The target was a DUF371 domain-containing protein from Archaea, and the sequence used may be just one domain of it.

Target sequence: MAVDIVTARGHPNIKATHKSTLEITTEGHLTPKGDCIIAVNADKALADLHPALKEYIRRGYPLAIAIMVKDDPNSIDVFFAKGHRSLQLSDKKSIVVRKSNYINARTLAIKATKAAKDIDRELVEKMKDPSTVVKIIIASAPTRLETIQILFEHLQKQSL

The binding site spanned a stretch of helix, a set of neighbouring strands and nearby loops. The binder was a nanobody (VHH), numbered here sequentially along its chain rather than by an antibody scheme.

Starting nanobody: QVQLAESGGGLVQAGGSLRLSCAASGRPFRPISMGWFRQAPGKERDFVAGINEVMGRPYYADSVKGRFTITRDNYKNTLYLQMDSLKPEDTAVYYCKGLFLDLLGLEFDTVWGQGTLVTVSS

This is the structural model for those sequences.
Amino acid sequence: MAVDIVTARGHPNIKATHKSTLEITTEGHLTPKGDCIIAVNADKALADLHPALKEYIRRGYPLAIAIMVKDDPNSIDVFFAKGHRSLQLSDKKSIVVRKSNYINARTLAIKATKAAKDIDRELVEKMKDPSTVVKIIIASAPTRLETIQILFEHLQKQSL
Amino acid sequence: QVQLAESGGGLVQAGGSLRLSCAASGRPFRPISMGWFRQAPGKERDFVAGINEVMGRPYYADSVKGRFTITRDNYKNTLYLQMDSLKPEDTAVYYCKGLFLDLLGLEFDTVWGQGTLVTVSS
């Protein structure tokens, strides 16, 4: 059972328009050119993720990823991705999800079913406010169904 | 694919009430989040009320708190919006929106209804 939660914040320059990638960053600075970013000031980068989660991702297991704005029950989006044995999961600044197969030190997962452009636009509008708090729940398990079960158990805990 | 169908809109005098319904149908699905939005003439679409199936409690825009009540019948897969003490500024097209897990494809889908008009006269 492998799950971790990243807490991050909004920023006025979040556009989330990139067609093939989605990024969460620990950094607080963002220009309009950063069009893959959906959240800033994250409390964790790839290097900081729980070791059990990293092990599952490196086994090539599926991931389910939820993005939920704290205290706003309609501001949630969910998607799938896949792990890969070549993922380093070592970057100290960022977490990047890719629709493609491209792997570098920043890559969390590949073959994602959503990128920044695909995230619910009402959620993205809330992310333009720097006071917005977002929870990103990352679950991995041997099957997609198991990832969904783990994800929803932890989503409920985050709303308490 | 999941489909949403709104009903219950109409013309009502200020102070009156309406109940909107949003029926979800289609392939086997699990609702994750459902809610109501509205769009007044010449304005952007605004959030009204929602239910997150994970949290299980309703959430309301400040402008409707105490006047509107959102409920969900999980057995019938129908979302309701009871609108009481209606005001002319509540005049809008009301839309149902949902995030669903499609149980056959194991995919997450966002779906909007077609809208139902509510007109509140003074």

All structures and binding outcomes here were computed, and none was measured in an assay. In the starting model, CDR1 and CDR2 met the target's P73–N74 loop and the helix around F152, CDR3 lay across the strand running from I76 to F80, and the framework met the target's E122. Each mutant was made from the best design so far and compared with it. Mutations always refer to the nanobody.

The G50D/F108L mutant, modelled with the target, appeared to be a far weaker binder. G50 in CDR2 had only grazed the target's N74, while F108 in CDR3 had packed against its V78, F80, I148 and F152. The mutant had no reliable pose, so its contacts could not be read. A smaller side chain on that hydrophobic patch or a new charge beside the loop could each have been responsible.

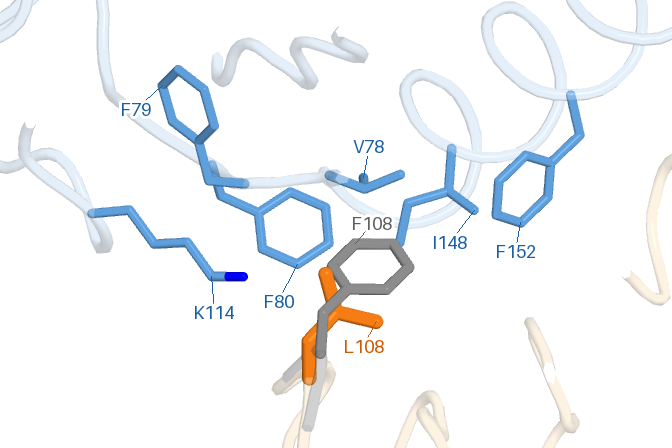
F108L near the target's V78, F80, I148 and F152, with the old side chain gray, the new one orange and target residues blue. In every panel, a dashed line is a polar contact in that particular model; some don't hold up in repeat predictions, and the text doesn't count them.

The G35N/N52D mutant was predicted to bind far worse, and it could not be placed with confidence. G35 in CDR1 had sat at the edge of the target's N74, and N52 in CDR2 had packed on the target's P73 and hydrogen bonded to its backbone. Aspartate cannot normally donate a hydrogen bond to a backbone carbonyl, although the added bulk at position 35 may also have mattered.

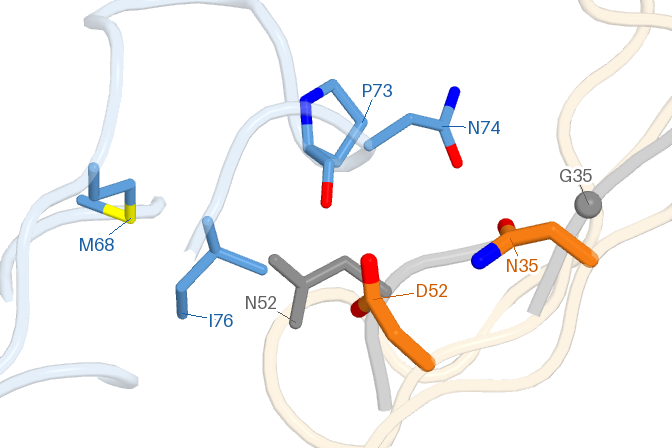
N52D and G35N with the target's M68, P73, N74 and I76.

For G35V/I51V/L101G, the computed verdict was strongly detrimental. G35 and the CDR2 residue I51 had made only glancing contact with the target's N74, whereas L101 in CDR3 had rested on its I148. Glycine removes that hydrophobic side chain and makes a loop more flexible, but with no trustworthy pose the effects of the three mutations could not be separated.

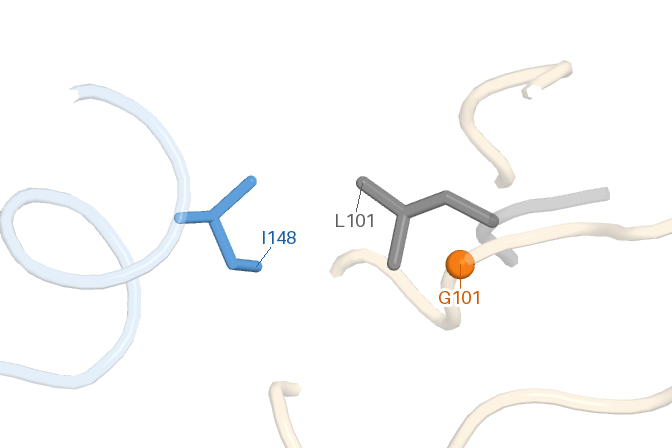
L101G beside the target's I148.

With S33A/L99R/G105S, the nanobody was predicted to grip far less well, and no convincing complex emerged. S33 in CDR1 had hydrogen bonded to the target's N74, which alanine's side chain cannot do. In CDR3, L99 had packed on the target's I76 and D77, and G105 had brushed its R144. Losing the hydrogen bond or putting a long, charged arginine against the strand were both plausible causes.

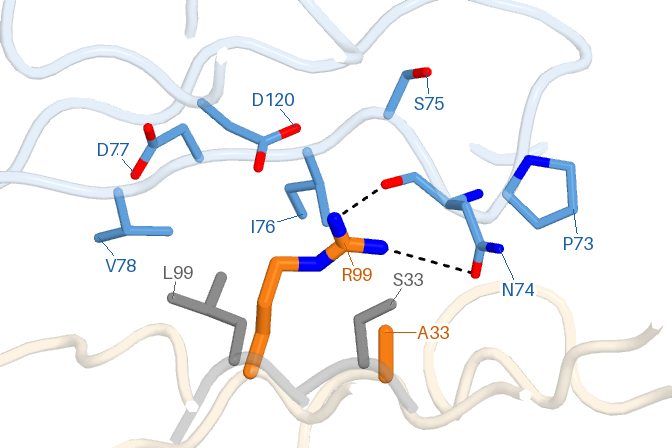
L99R and S33A with the target's N74, I76, D77 and V78.

The N52K mutant seemed a weaker binder in the model. Lysine still packed on the target's P73, but the hydrogen bond to its backbone was gone. Together with the earlier aspartate mutant, this suggested that the position needed a short, neutral donor such as asparagine.

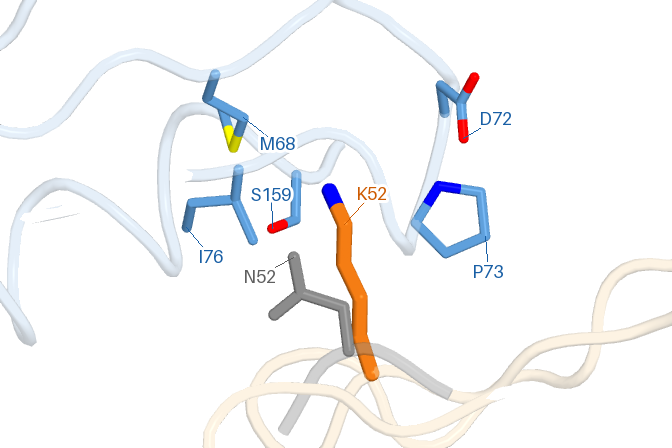
N52K near the target's D72, P73 and I76.

The L99V mutant was expected to bind far worse, with no dependable pose. This time the loss of leucine against the target's I76 and D77 was the only change. Valine is also hydrophobic, but it is shorter and branches next to the backbone, so the position probably depended on leucine's reach and shape.

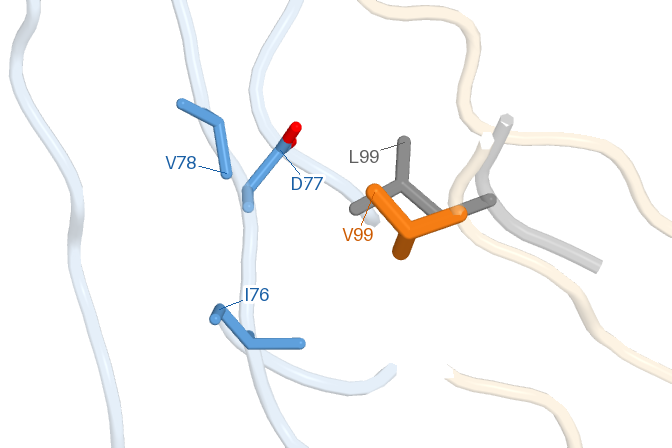
L99V beside the target's I76, D77 and V78.

The prediction for M55I was strongly beneficial, and this mutant became the best design so far. In CDR2, isoleucine packed on the target's P73 and S159, just as methionine had. The new contacts came from its neighbour V54, which gained packing on the target's F152 and a backbone hydrogen bond to Q156. The stiffer, branched side chain may have helped seat this loop against the helix.

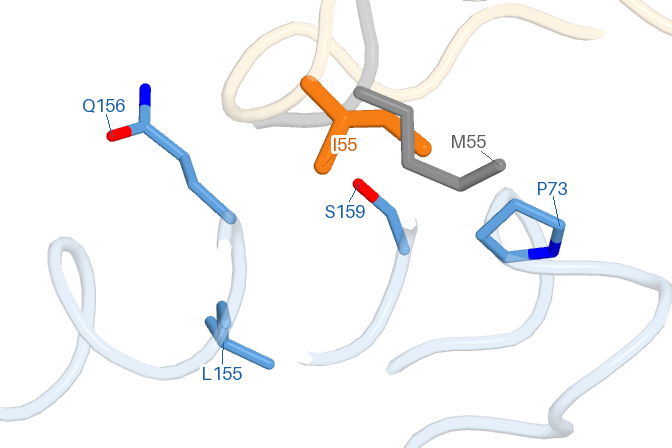
M55I with the target's P73, L155, Q156 and S159.

With R57K/P58I/Y59S, the modelled grip improved, and all three CDR2 mutations were carried forward. K57 packed on the target's P73, where arginine had made no lasting contact. Position 58 stayed off the target, and S59 only skimmed the loop where tyrosine had packed on the target's D72. Elsewhere, I55 gained the target's L155 and F108 gained its F79. The loop may have settled into a closer fit, but no single mutation could be credited.

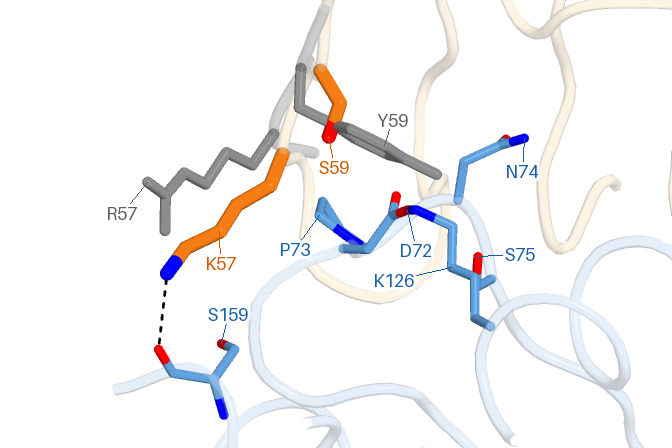
Y59S and R57K near the target's D72, P73, N74 and S159.

The G35L mutant, modelled in the complex, looked like a weaker binder. Glycine had made no stable contact in this design, whereas leucine packed on the target's N74, and G50 and N52 gained backbone hydrogen bonds to that residue. These added contacts did not explain the decline. One possibility, consistent with the earlier asparagine and valine mutants, was that any side chain here crowded the loops.

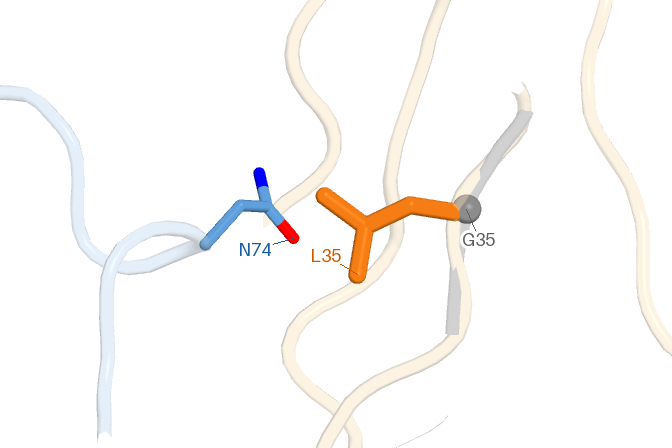
G35L beside the target's N74.

The I32L mutant was predicted to bind worse. Isoleucine in CDR1 had bridged the target's I76 and F152, but leucine kept only F152. Since the two side chains are isomers, the position of the branch was probably what let isoleucine touch both strand and helix.

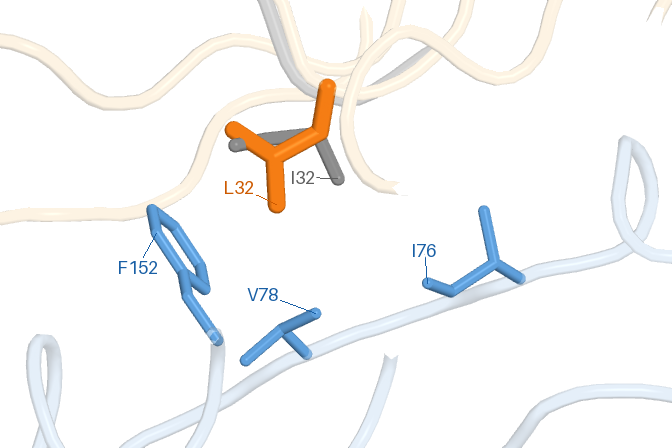
I32L with the target's I76, V78 and F152.

L101M was computed to be inconsequential and was not kept. Methionine packed on the target's I148 as leucine had, and F108 also picked up contact with I148. This position seemed to accept either hydrophobic side chain of about this size.

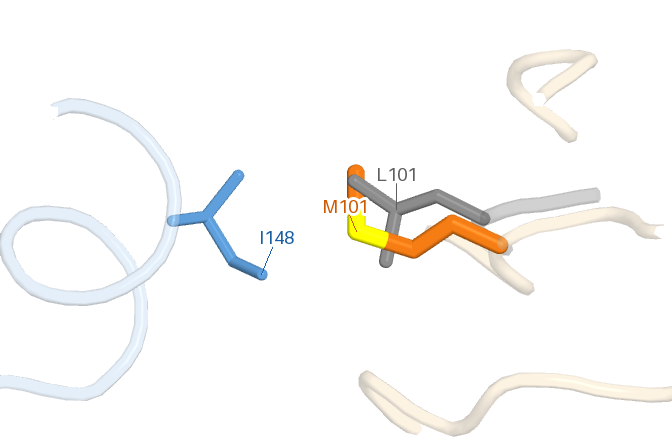
L101M beside the target's I148.

With F108Y, the predicted grip was far weaker. Phenylalanine had packed on the target's V78, F79, F80 and F152, while tyrosine held on to only V78 and F80. The added hydroxyl probably fitted poorly in this hydrophobic patch and shifted the ring away from the helix. Along with the earlier leucine mutant, this pointed to a need for an unsubstituted aromatic ring.

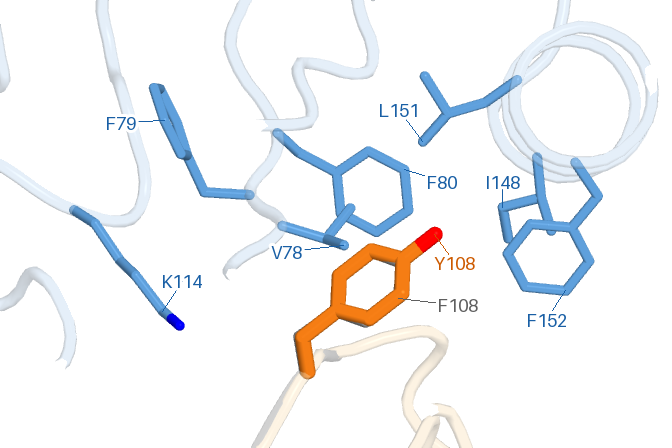
F108Y among the target's V78, F79, F80, I148 and F152.

The I55M mutant appeared no different as a binder in the model, so isoleucine stayed. Methionine kept the target's L155 and S159 but traded P73 and Q156 for M68 and Q158, and K57 gained packing on S159. Farther away, the K97 salt bridge and W112 packing with the target's E122 were lost, as was F108's contact with F79. Reversing a once large gain thus cost little, suggesting that isoleucine's advantage depended on the neighbouring CDR2 residues, which had since changed.

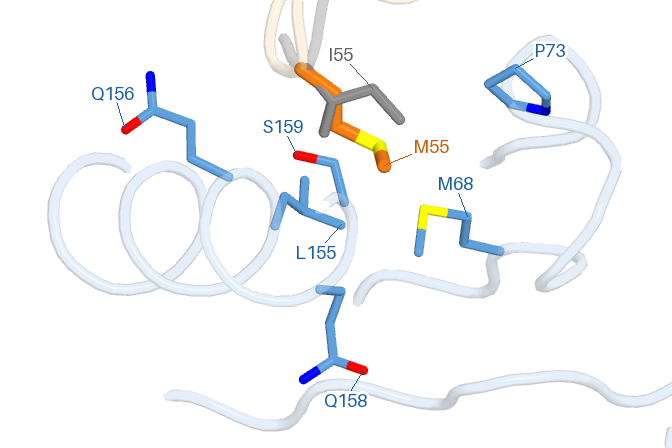
I55M with the target's M68, P73, L155, Q156, Q158 and S159.

The G35F/L99F mutant was expected to bind far worse. F35 packed on the target's N74, where glycine had stayed clear, and F99 lay on D77 and V78 rather than leucine's I76 and D77. L106 in CDR3 gained the target's I148, but V54 lost F152 and its backbone hydrogen bond to Q156, and I55 lost L155. One or both rings may have levered CDR2 off the helix.

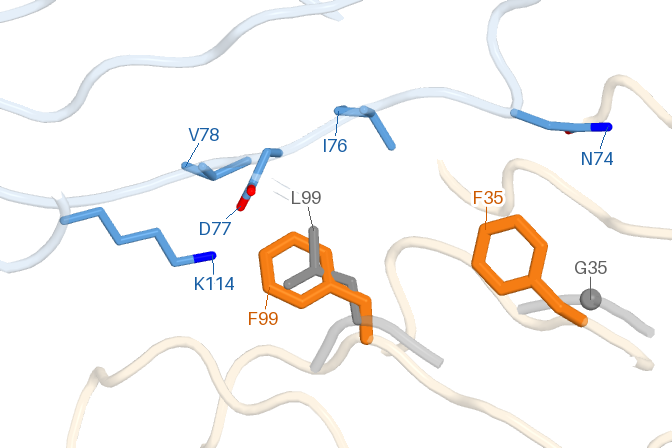
L99F and G35F near the target's N74, I76, D77 and V78.

For S33N/E107Q, the modelled verdict was beneficial, and both mutations were kept. Serine had by then only brushed the target's N74 and I76. Asparagine packed on both and hydrogen bonded to the backbone and side chain of N74, as its longer amide allows. Q107 in CDR3, like glutamate before it, scarcely met the target's F80, and F108 lost F79. The contacts pointed toward N33, although removing the charge at position 107 could also have helped.

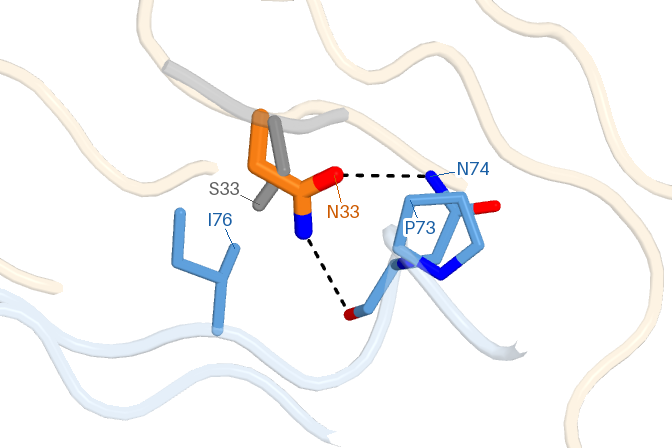
S33N with the target's P73, N74 and I76.

With R30M/V54H/I55K, the nanobody was predicted to grip far more weakly. M30 in CDR1 packed on the target's F152 as arginine had. H54 kept L155 and the backbone hydrogen bond to Q156 but lost F152, and K55 kept S159 while losing P73 and L155. N33 also lost its packing on N74 and I76 and a hydrogen bond to N74. More polar side chains at positions 54 and 55 probably suited this hydrophobic surface poorly, though no mutation was isolated.

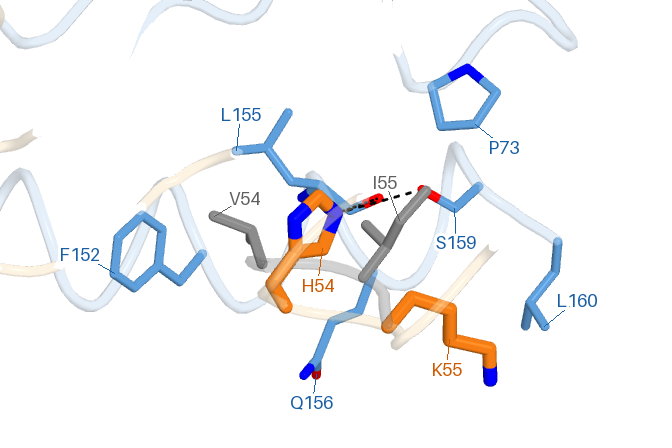
I55K and V54H near the target's P73, F152, L155, Q156 and S159.

The best design overall carried S33N/M55I/R57K/P58I/Y59S/E107Q. It was predicted to bind far better than the starting nanobody, with a confidently modelled interface.

Final nanobody: QVQLAESGGGLVQAGGSLRLSCAASGRPFRPINMGWFRQAPGKERDFVAGINEVIGKISYADSVKGRFTITRDNYKNTLYLQMDSLKPEDTAVYYCKGLFLDLLGLQFDTVWGQGTLVTVSS

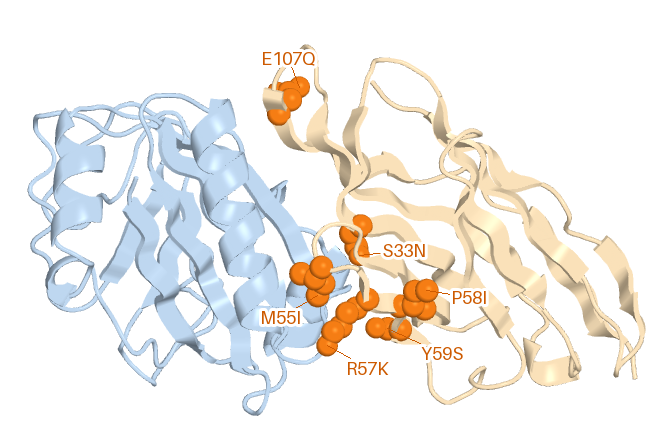
The whole final complex, with the target pale blue, the nanobody pale orange and the side chains that differ from the start as orange spheres.

Taken together, the predictions favored closely fitting hydrophobic side chains on the target's strand and helix. These were phenylalanine at nanobody position 108 against V78, F80 and F152, leucine at 99 against I76 and D77, isoleucine at 32 against F152, and leucine or methionine at 101 against I148. Near the target's L155, they favored valine at 54 and isoleucine at 55, where methionine also served once CDR2 had changed.

On the target's P73–N74 loop, the predictions favored neutral hydrogen bonding groups, with asparagine at nanobody position 52 and probably at 33. In the final model, S59 also bonded to the target's N74, K57 to the backbone of S159, and the backbone of L106 to R144. K97 formed salt bridges with the target's D120 and E122, and the framework's F37 and W112 packed on E122, although these positions were never mutated.

The changes to avoid, by these predictions, were any of the tested side chains in place of glycine at 35, a charge at 52, a hydroxyl on the ring at 108, a different shape at 32 or 99, and probably polar residues at 54 and 55.